Fitting a minibinder to a DUF7674 family protein from Actinomadura

The chemical problem here is a mixed surface. On this DUF7674 family protein from Actinomadura, acidic side chains that are costly to strip of water lie beside hydrophobic and aromatic ones that invite burial. A binder has to accommodate both.

Target sequence: MVGELAHAQLIPMLVEAVPEFWSIYLDDVDDDGEPLTHVLFGVDLTPYVLDAHQRGRSELVQRCLTFFEHVLTVGDKRSREVIVTSFVYQVGPWDPEMASFISQWPPALAESARQQGWSGTS

Starting binder, 65 residues: PSPEELRARIAELKEIQRVAQERYEAAYYEAVANGDSLRGNEPMDELMQIMRDAKAEIIAVKALL

In silico complex, binder last:
Amino acid sequence: MVGELAHAQLIPMLVEAVPEFWSIYLDDVDDDGEPLTHVLFGVDLTPYVLDAHQRGRSELVQRCLTFFEHVLTVGDKRSREVIVTSFVYQVGPWDPEMASFISQWPPALAESARQQGWSGTS
Amino acid sequence: PSPEELRARIAELKEIQRVAQERYEAAYYEAVANGDSLRGNEPMDELMQIMRDAKAEIIAVKALL
Repeated sequence: MVGELAHAQLIPMLVEAVPEFWSIYLDDVDDDGEPLTHVLFGVDLTPYVLDAHQRGRSELVQRCLTFFEHVLTVGDKRSREVIVTSFVYQVGPWDPEMASFISQWPPALAESARQQGWSGTS
Repeated sequence: PSPEELRARIAELKEIQRVAQERYEAAYYEAVANGDSLRGNEPMDELMQIMRDAKAEIIAVKALL
């Protein structure tokens, strides 16, 4: 049962998919060289994506969502949990104000949002 | 404070983040194992806030170096 994306590949693949985020990641690496994935995704990346959405940077948002969808589809358990707990949970799918943003999410992300209280399209 | 003290504080804050991340993962697994709703999970919210506060202080300490 080969084909899982290993947790060690999570950050390299993020850098490749969303190079704009790399400036944030480089600052963390320059400090200690040991990035914490839940910190990186939950503290740094999720607000970055939400800000991009609020500013109408649709192409950037789509690349982020496509990357998260890929991780949920082929990632190992640890990688999927980073997306579930440090992106999906942090967006707050139970919050009606987030419903229109979530309505554009690809299928695996949308299912994770439903499991965490998103009621579907707003 | 000396540069050595500032760098030591940054290392301390990174360790706080590492411990908080471990507890964040554990809180998630516990909620799943118990069948608890994830919406509004107080332990997860508190632990993520610890990680955020530590990041903000790291930024502030780095500005003094």

Every structure and outcome here is computed, and none rests on a binding measurement.

The binder's first helix runs past target L36, H38, E81 and T85, its loop reaches target Y89 and W94, and its second helix covers target V39, G42 and V43. Each step makes swaps in the template, meaning the best binder so far, and is compared with it.

Step 1 is Y29F+N41D, and the predicted hold on the target is looser than the template's. Binder F29 still touches target E81 but lacks the hydroxyl that hydrogen-bonded to it. In the loop, D41 keeps the backbone hydrogen bond to target Y89 but no longer packs against it. Either loss could matter.

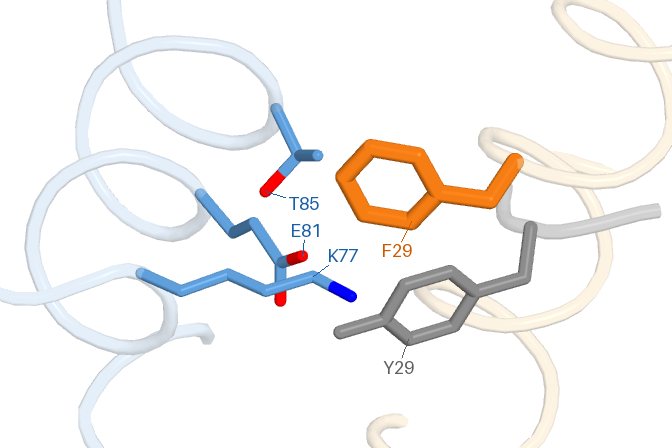
Y29F near target K77, E81 and T85, with the old side chain gray, the new one orange and target residues blue. Only one of the repeated predictions is pictured each time, with dashes for its possible hydrogen bonds; the text goes by what most predictions agree on, which may be fewer bonds.

In step 2, Q17I+Y28V is predicted to make the binder less potent. Binder I17 adds target L36 to its contact with V39. However, the binder's Y28 ring spanned target E81, V84 and T85, while valine reaches only T85, and binder Y29 also loses E81. The lost coverage probably outweighs the gain.

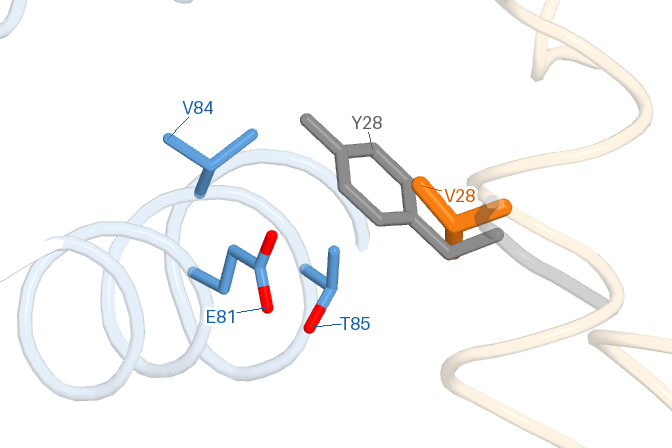
Y28V with target E81, V84 and T85.

Grafting K14N+Q21S onto the template in step 3 leaves the modelled grip about unchanged. Binder K14 only grazed the target, so asparagine gives up little. Binder Q21, though, packed against target L36 and H38 and hydrogen-bonded to the backbone of T37 and H38, all of which serine largely forfeits. The contacts don't explain why this is tolerated.

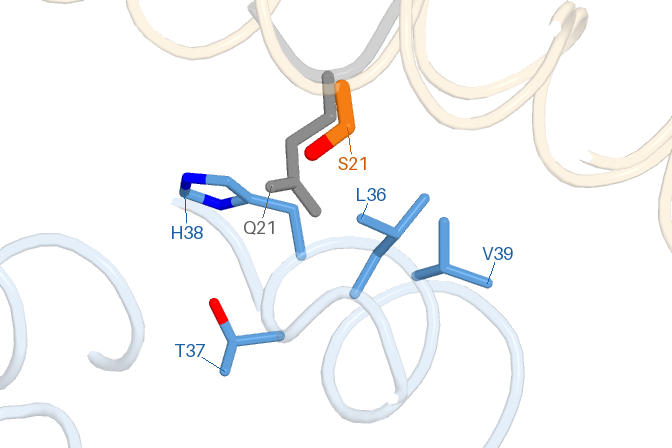
Q21S with target L36, T37, H38 and V39.

Step 4, Y24H, appears to compromise predicted binding. The binder's tyrosine lay against target H38 and T85, with hydrogen bonds to the T85 backbone and to Q90. Histidine retains only the T85 packing. A smaller ring that stays polar without making those bonds is plausibly a poor trade.

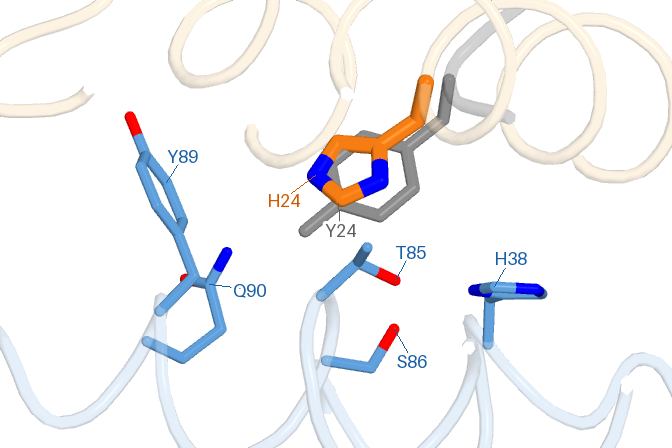
Y24H with target H38, T85, S86, Y89 and Q90.

The K14R+Y24L variant in step 5 is predicted to engage the target more strongly, and becomes the template. Binder R14 forms a salt bridge with target D28, which lysine scarcely reached. Binder L24 keeps only the T85 packing, as histidine did, but has no polar atoms to satisfy. Binder E25 also picks up a salt bridge with target R78. Neither swap can take the credit alone.

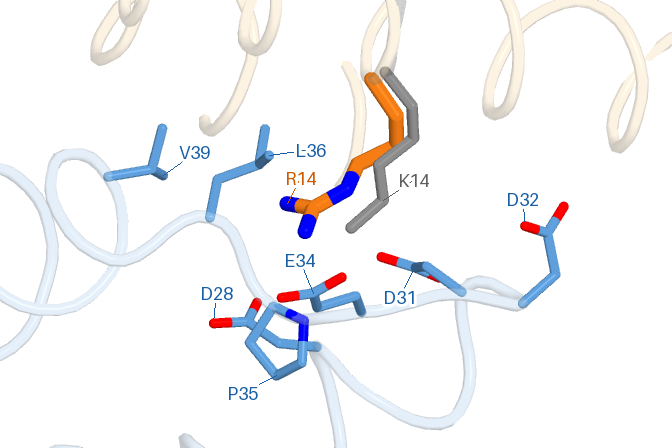
K14R with target D28, D31, D32, E34, P35, L36 and V39.

With M44A+K62L in step 6, the computed hold is looser. Binder M44 rested on target T85 and Y89, whereas alanine just brushes Y89. Leucine cannot replace the hydrogen bond from binder K62 to the backbone of target D27. Hydrophobic cover and a polar anchor go together, so either may be responsible.

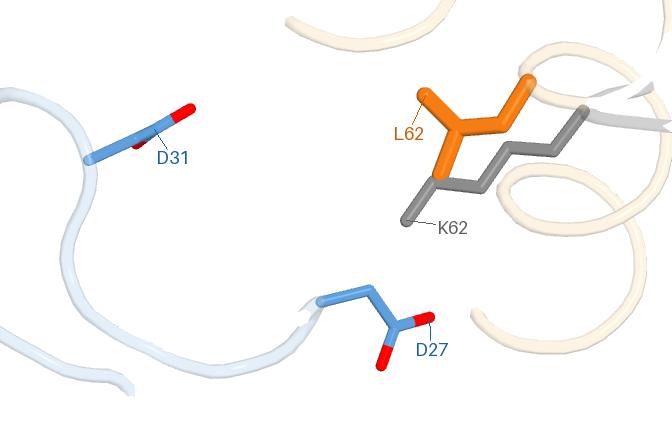
K62L with target D27 and D31.

Step 7, V19I, leaves the binder about equally potent in the prediction. Neither side chain makes steady contact with the target, so the extra carbon presumably has nothing to offer the interface. V19 stays.

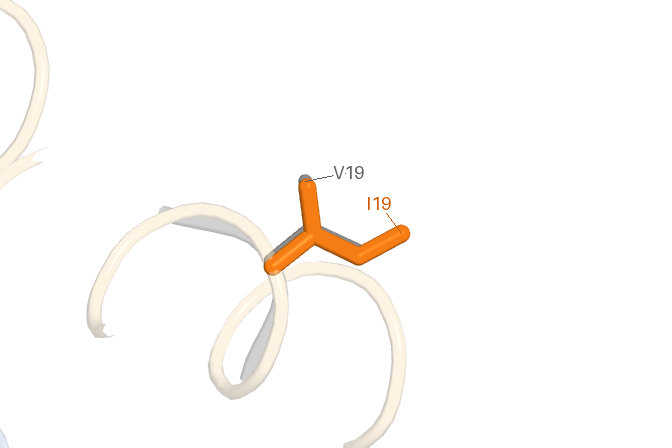
V19I, with no target residue close enough to be drawn.

Adding E25Q+N41G in step 8 leaves the predicted grip much the same, so neither swap is kept. Binder E25 paired with target R78 but sat near the like-charged E81. Glutamine drops both attraction and repulsion, which may cancel, and packs against target H38 and E81. Binder G41 loses the backbone hydrogen bond to target Y89 without an evident net cost.

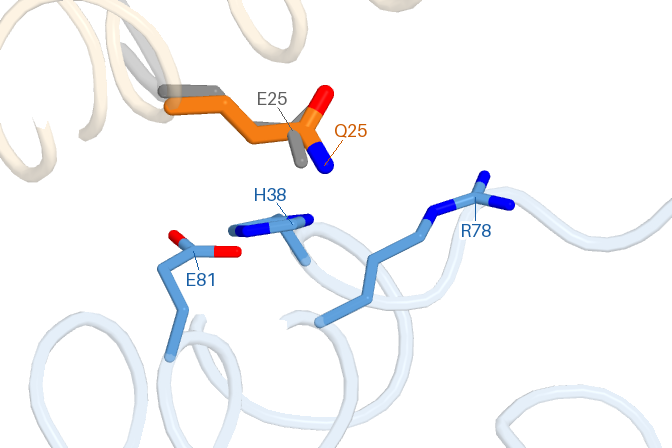
E25Q with target H38, R78 and E81.

R14M+Q17N, step 9, appears to compromise binding in the model. Binder M14 trades the salt bridge with target D28 for packing on L36, while N17 touches target V39 as glutamine did. The missing charge pair is the likelier cause, though it is not isolated.

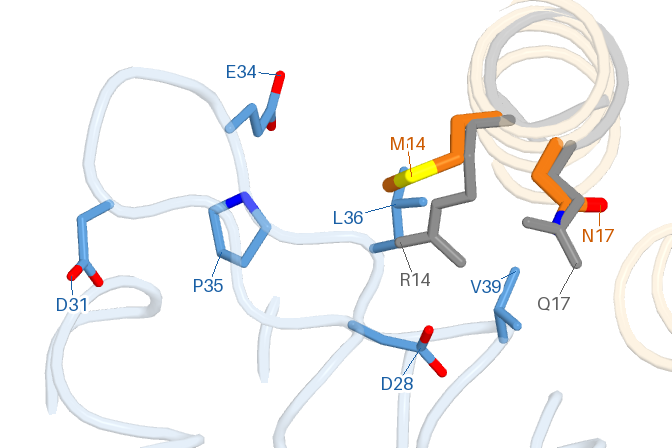
R14M and Q17N with target D28, D31, E34, P35, L36 and V39.

In step 10, the R18H+Y28E variant is predicted to engage the target far less strongly. Binder H18 preserves the contact with target L36. Binder E28 abandons target V84 and T85 and puts a carboxylate next to target E81, and binder Y29 loses its packing too. Replacing a broad ring with a repelling charge probably accounts for much of the drop.

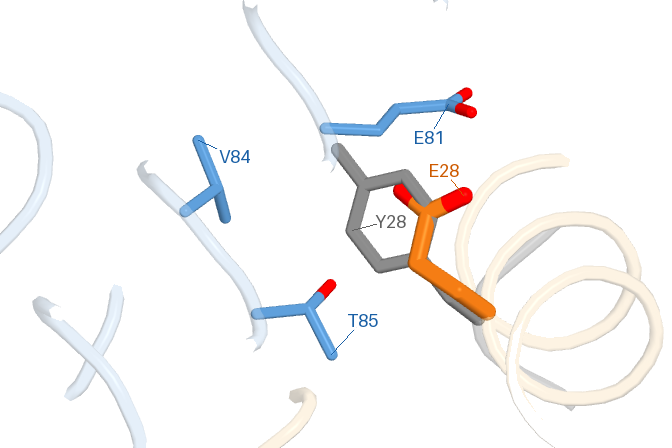
Y28E with target E81, V84 and T85.

Step 11 is A11K+E25M, whose predicted hold is firmer, making it the new template. Binder K11 reaches target D32 for a salt bridge where alanine had no steady contact. Binder M25 gives up the pairing with target R78, but removes the repulsion with E81 and lies across H38, E81 and T85. Both swaps are chemically sensible, and their contributions can't be separated.

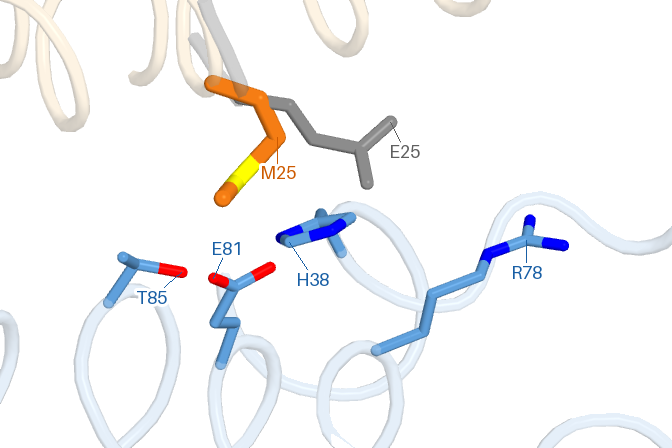
E25M with target H38, R78, E81 and T85.

M48G+K62R in step 12 is expected to make the binder less potent. Binder R62 maintains the hydrogen bond to the backbone of target D27, but G48 vacates the space methionine filled against target G42 and Q90. Glycine also tends to destabilize helices, so it is the main suspect.

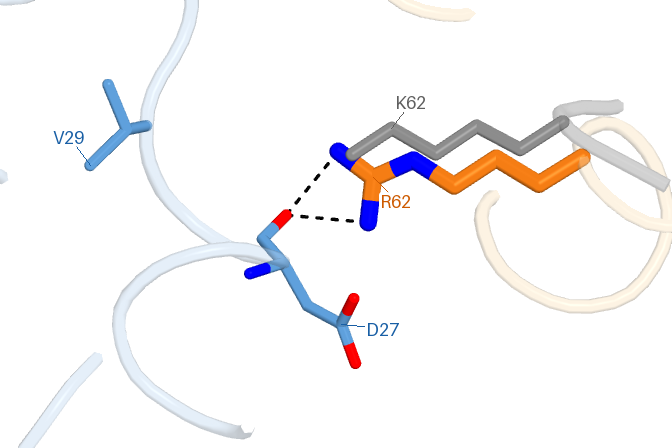
K62R with target D27 and V29.

Putting R14N+R39L on the template in step 13 loosens the modelled grip. Binder N14 loses arginine's salt bridge with target D28 and its packing on D28 and D30. In the loop, L39 touches target G117 instead of W94, whose ring is a natural partner for arginine. Asparagine at 14 was tolerated in step 3, but there it had no salt bridge to lose.

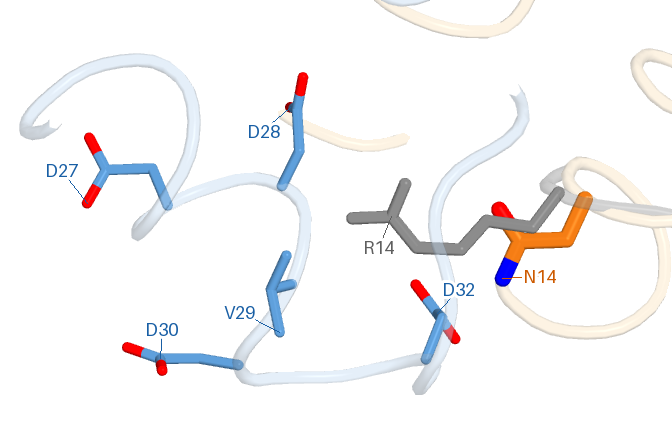
R14N with target D27, D28, V29, D30 and D32.

Step 14, R39K+M48Y, appears to compromise computed binding. Binder K39 still lies against target W94. Binder Y48 leaves target G42, packs on S86, Y89 and Q90, and hydrogen-bonds to S86 and the T85 backbone. That looks like a richer interface, so the contacts don't explain the result. Burying a bulky polar group may carry a cost, or lysine may suit W94 less well.

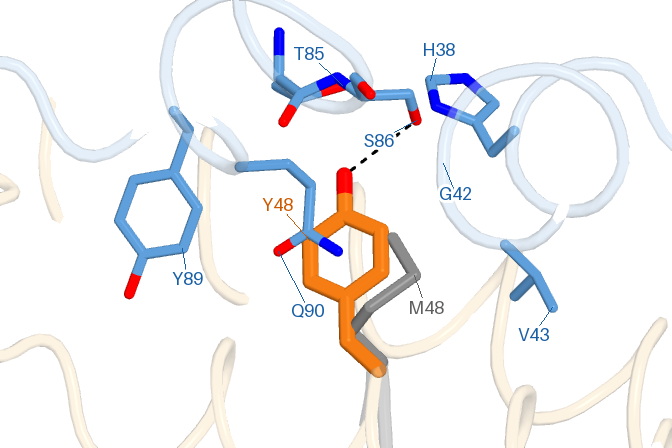
M48Y with target H38, G42, V43, T85, S86, Y89 and Q90.

The L24F variant in step 15 is predicted to engage the target more strongly, and takes over as template. By now binder L24 packs against target H38, and phenylalanine contacts T85 instead. Since this swap comes alone, the gain belongs to it. The contacts say little about why, but a large nonpolar ring may fill the space better than leucine, without histidine's need for polar partners.

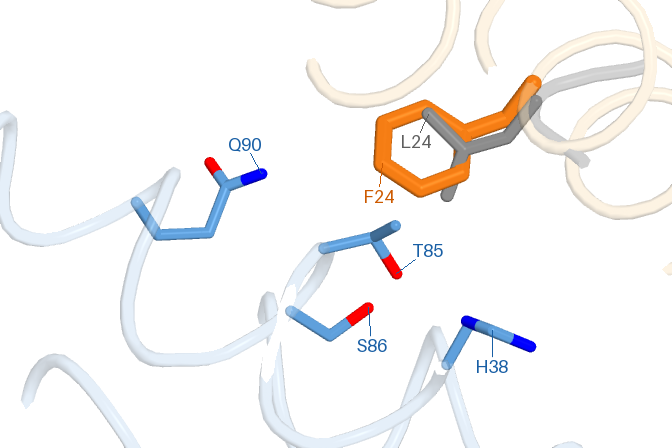
L24F with target H38, T85, S86 and Q90.

For I59V in step 16, the predicted hold is neither clearly firmer nor looser. This position on the binder's second helix has no steady target contact with either residue, consistent with the lack of effect. I59 is retained.

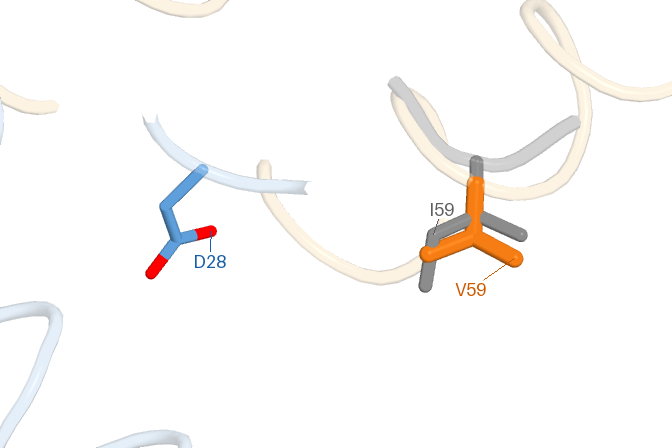
I59V with target D28.

In step 17, R52K is predicted to leave the binder about equally potent. Lysine preserves binder R52's packing on target V43 but drops the hydrogen bond to Q90, suggesting that this bond adds little. The template keeps arginine.

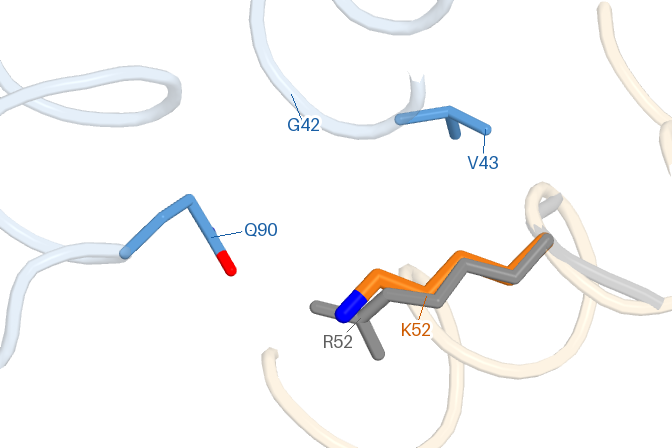
R52K with target G42, V43 and Q90.

The best design overall is the one from step 15. It carries A11K+K14R+Y24F+E25M relative to the start and is predicted to bind far better, with a confidently modelled interface.

Final binder: PSPEELRARIKELREIQRVAQERFMAAYYEAVANGDSLRGNEPMDELMQIMRDAKAEIIAVKALL

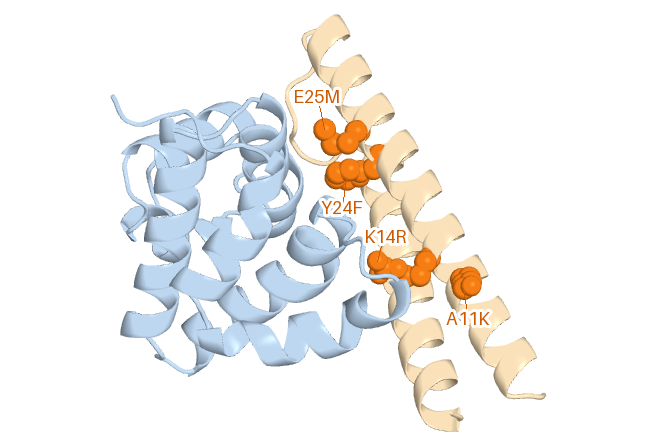
The final complex, with the target pale blue, the binder pale orange and side chains that differ from the start as orange spheres.

For this target, the predictions favor broad, largely nonpolar side chains over its H38, E81, V84 and T85 patch, supplied by binder F24, M25 and Y28, with Y29 hydrogen-bonding to E81. Phenylalanine over leucine at 24 is the one improvement isolated to a single swap. The predictions also lean toward binder M44 against target Y89, M48 against G42 and Q90, and R39 against W94, though that evidence comes from paired swaps.

Along the target's acidic stretch, they favor long, positively charged side chains, especially binder R14, with K11, K55 and K62 in support. Treat the exact pairings cautiously: in the final model, binder R14 hydrogen-bonds to the backbone of target D28, the K11 salt bridge is absent, and the untested K55 pairs with target D28 and D44.

What the predictions suggest avoiding is a negative charge beside target E81, histidine at binder 24, small residues at binder 28, 44 or 48, and extra bulk at 48 simply because it adds contacts.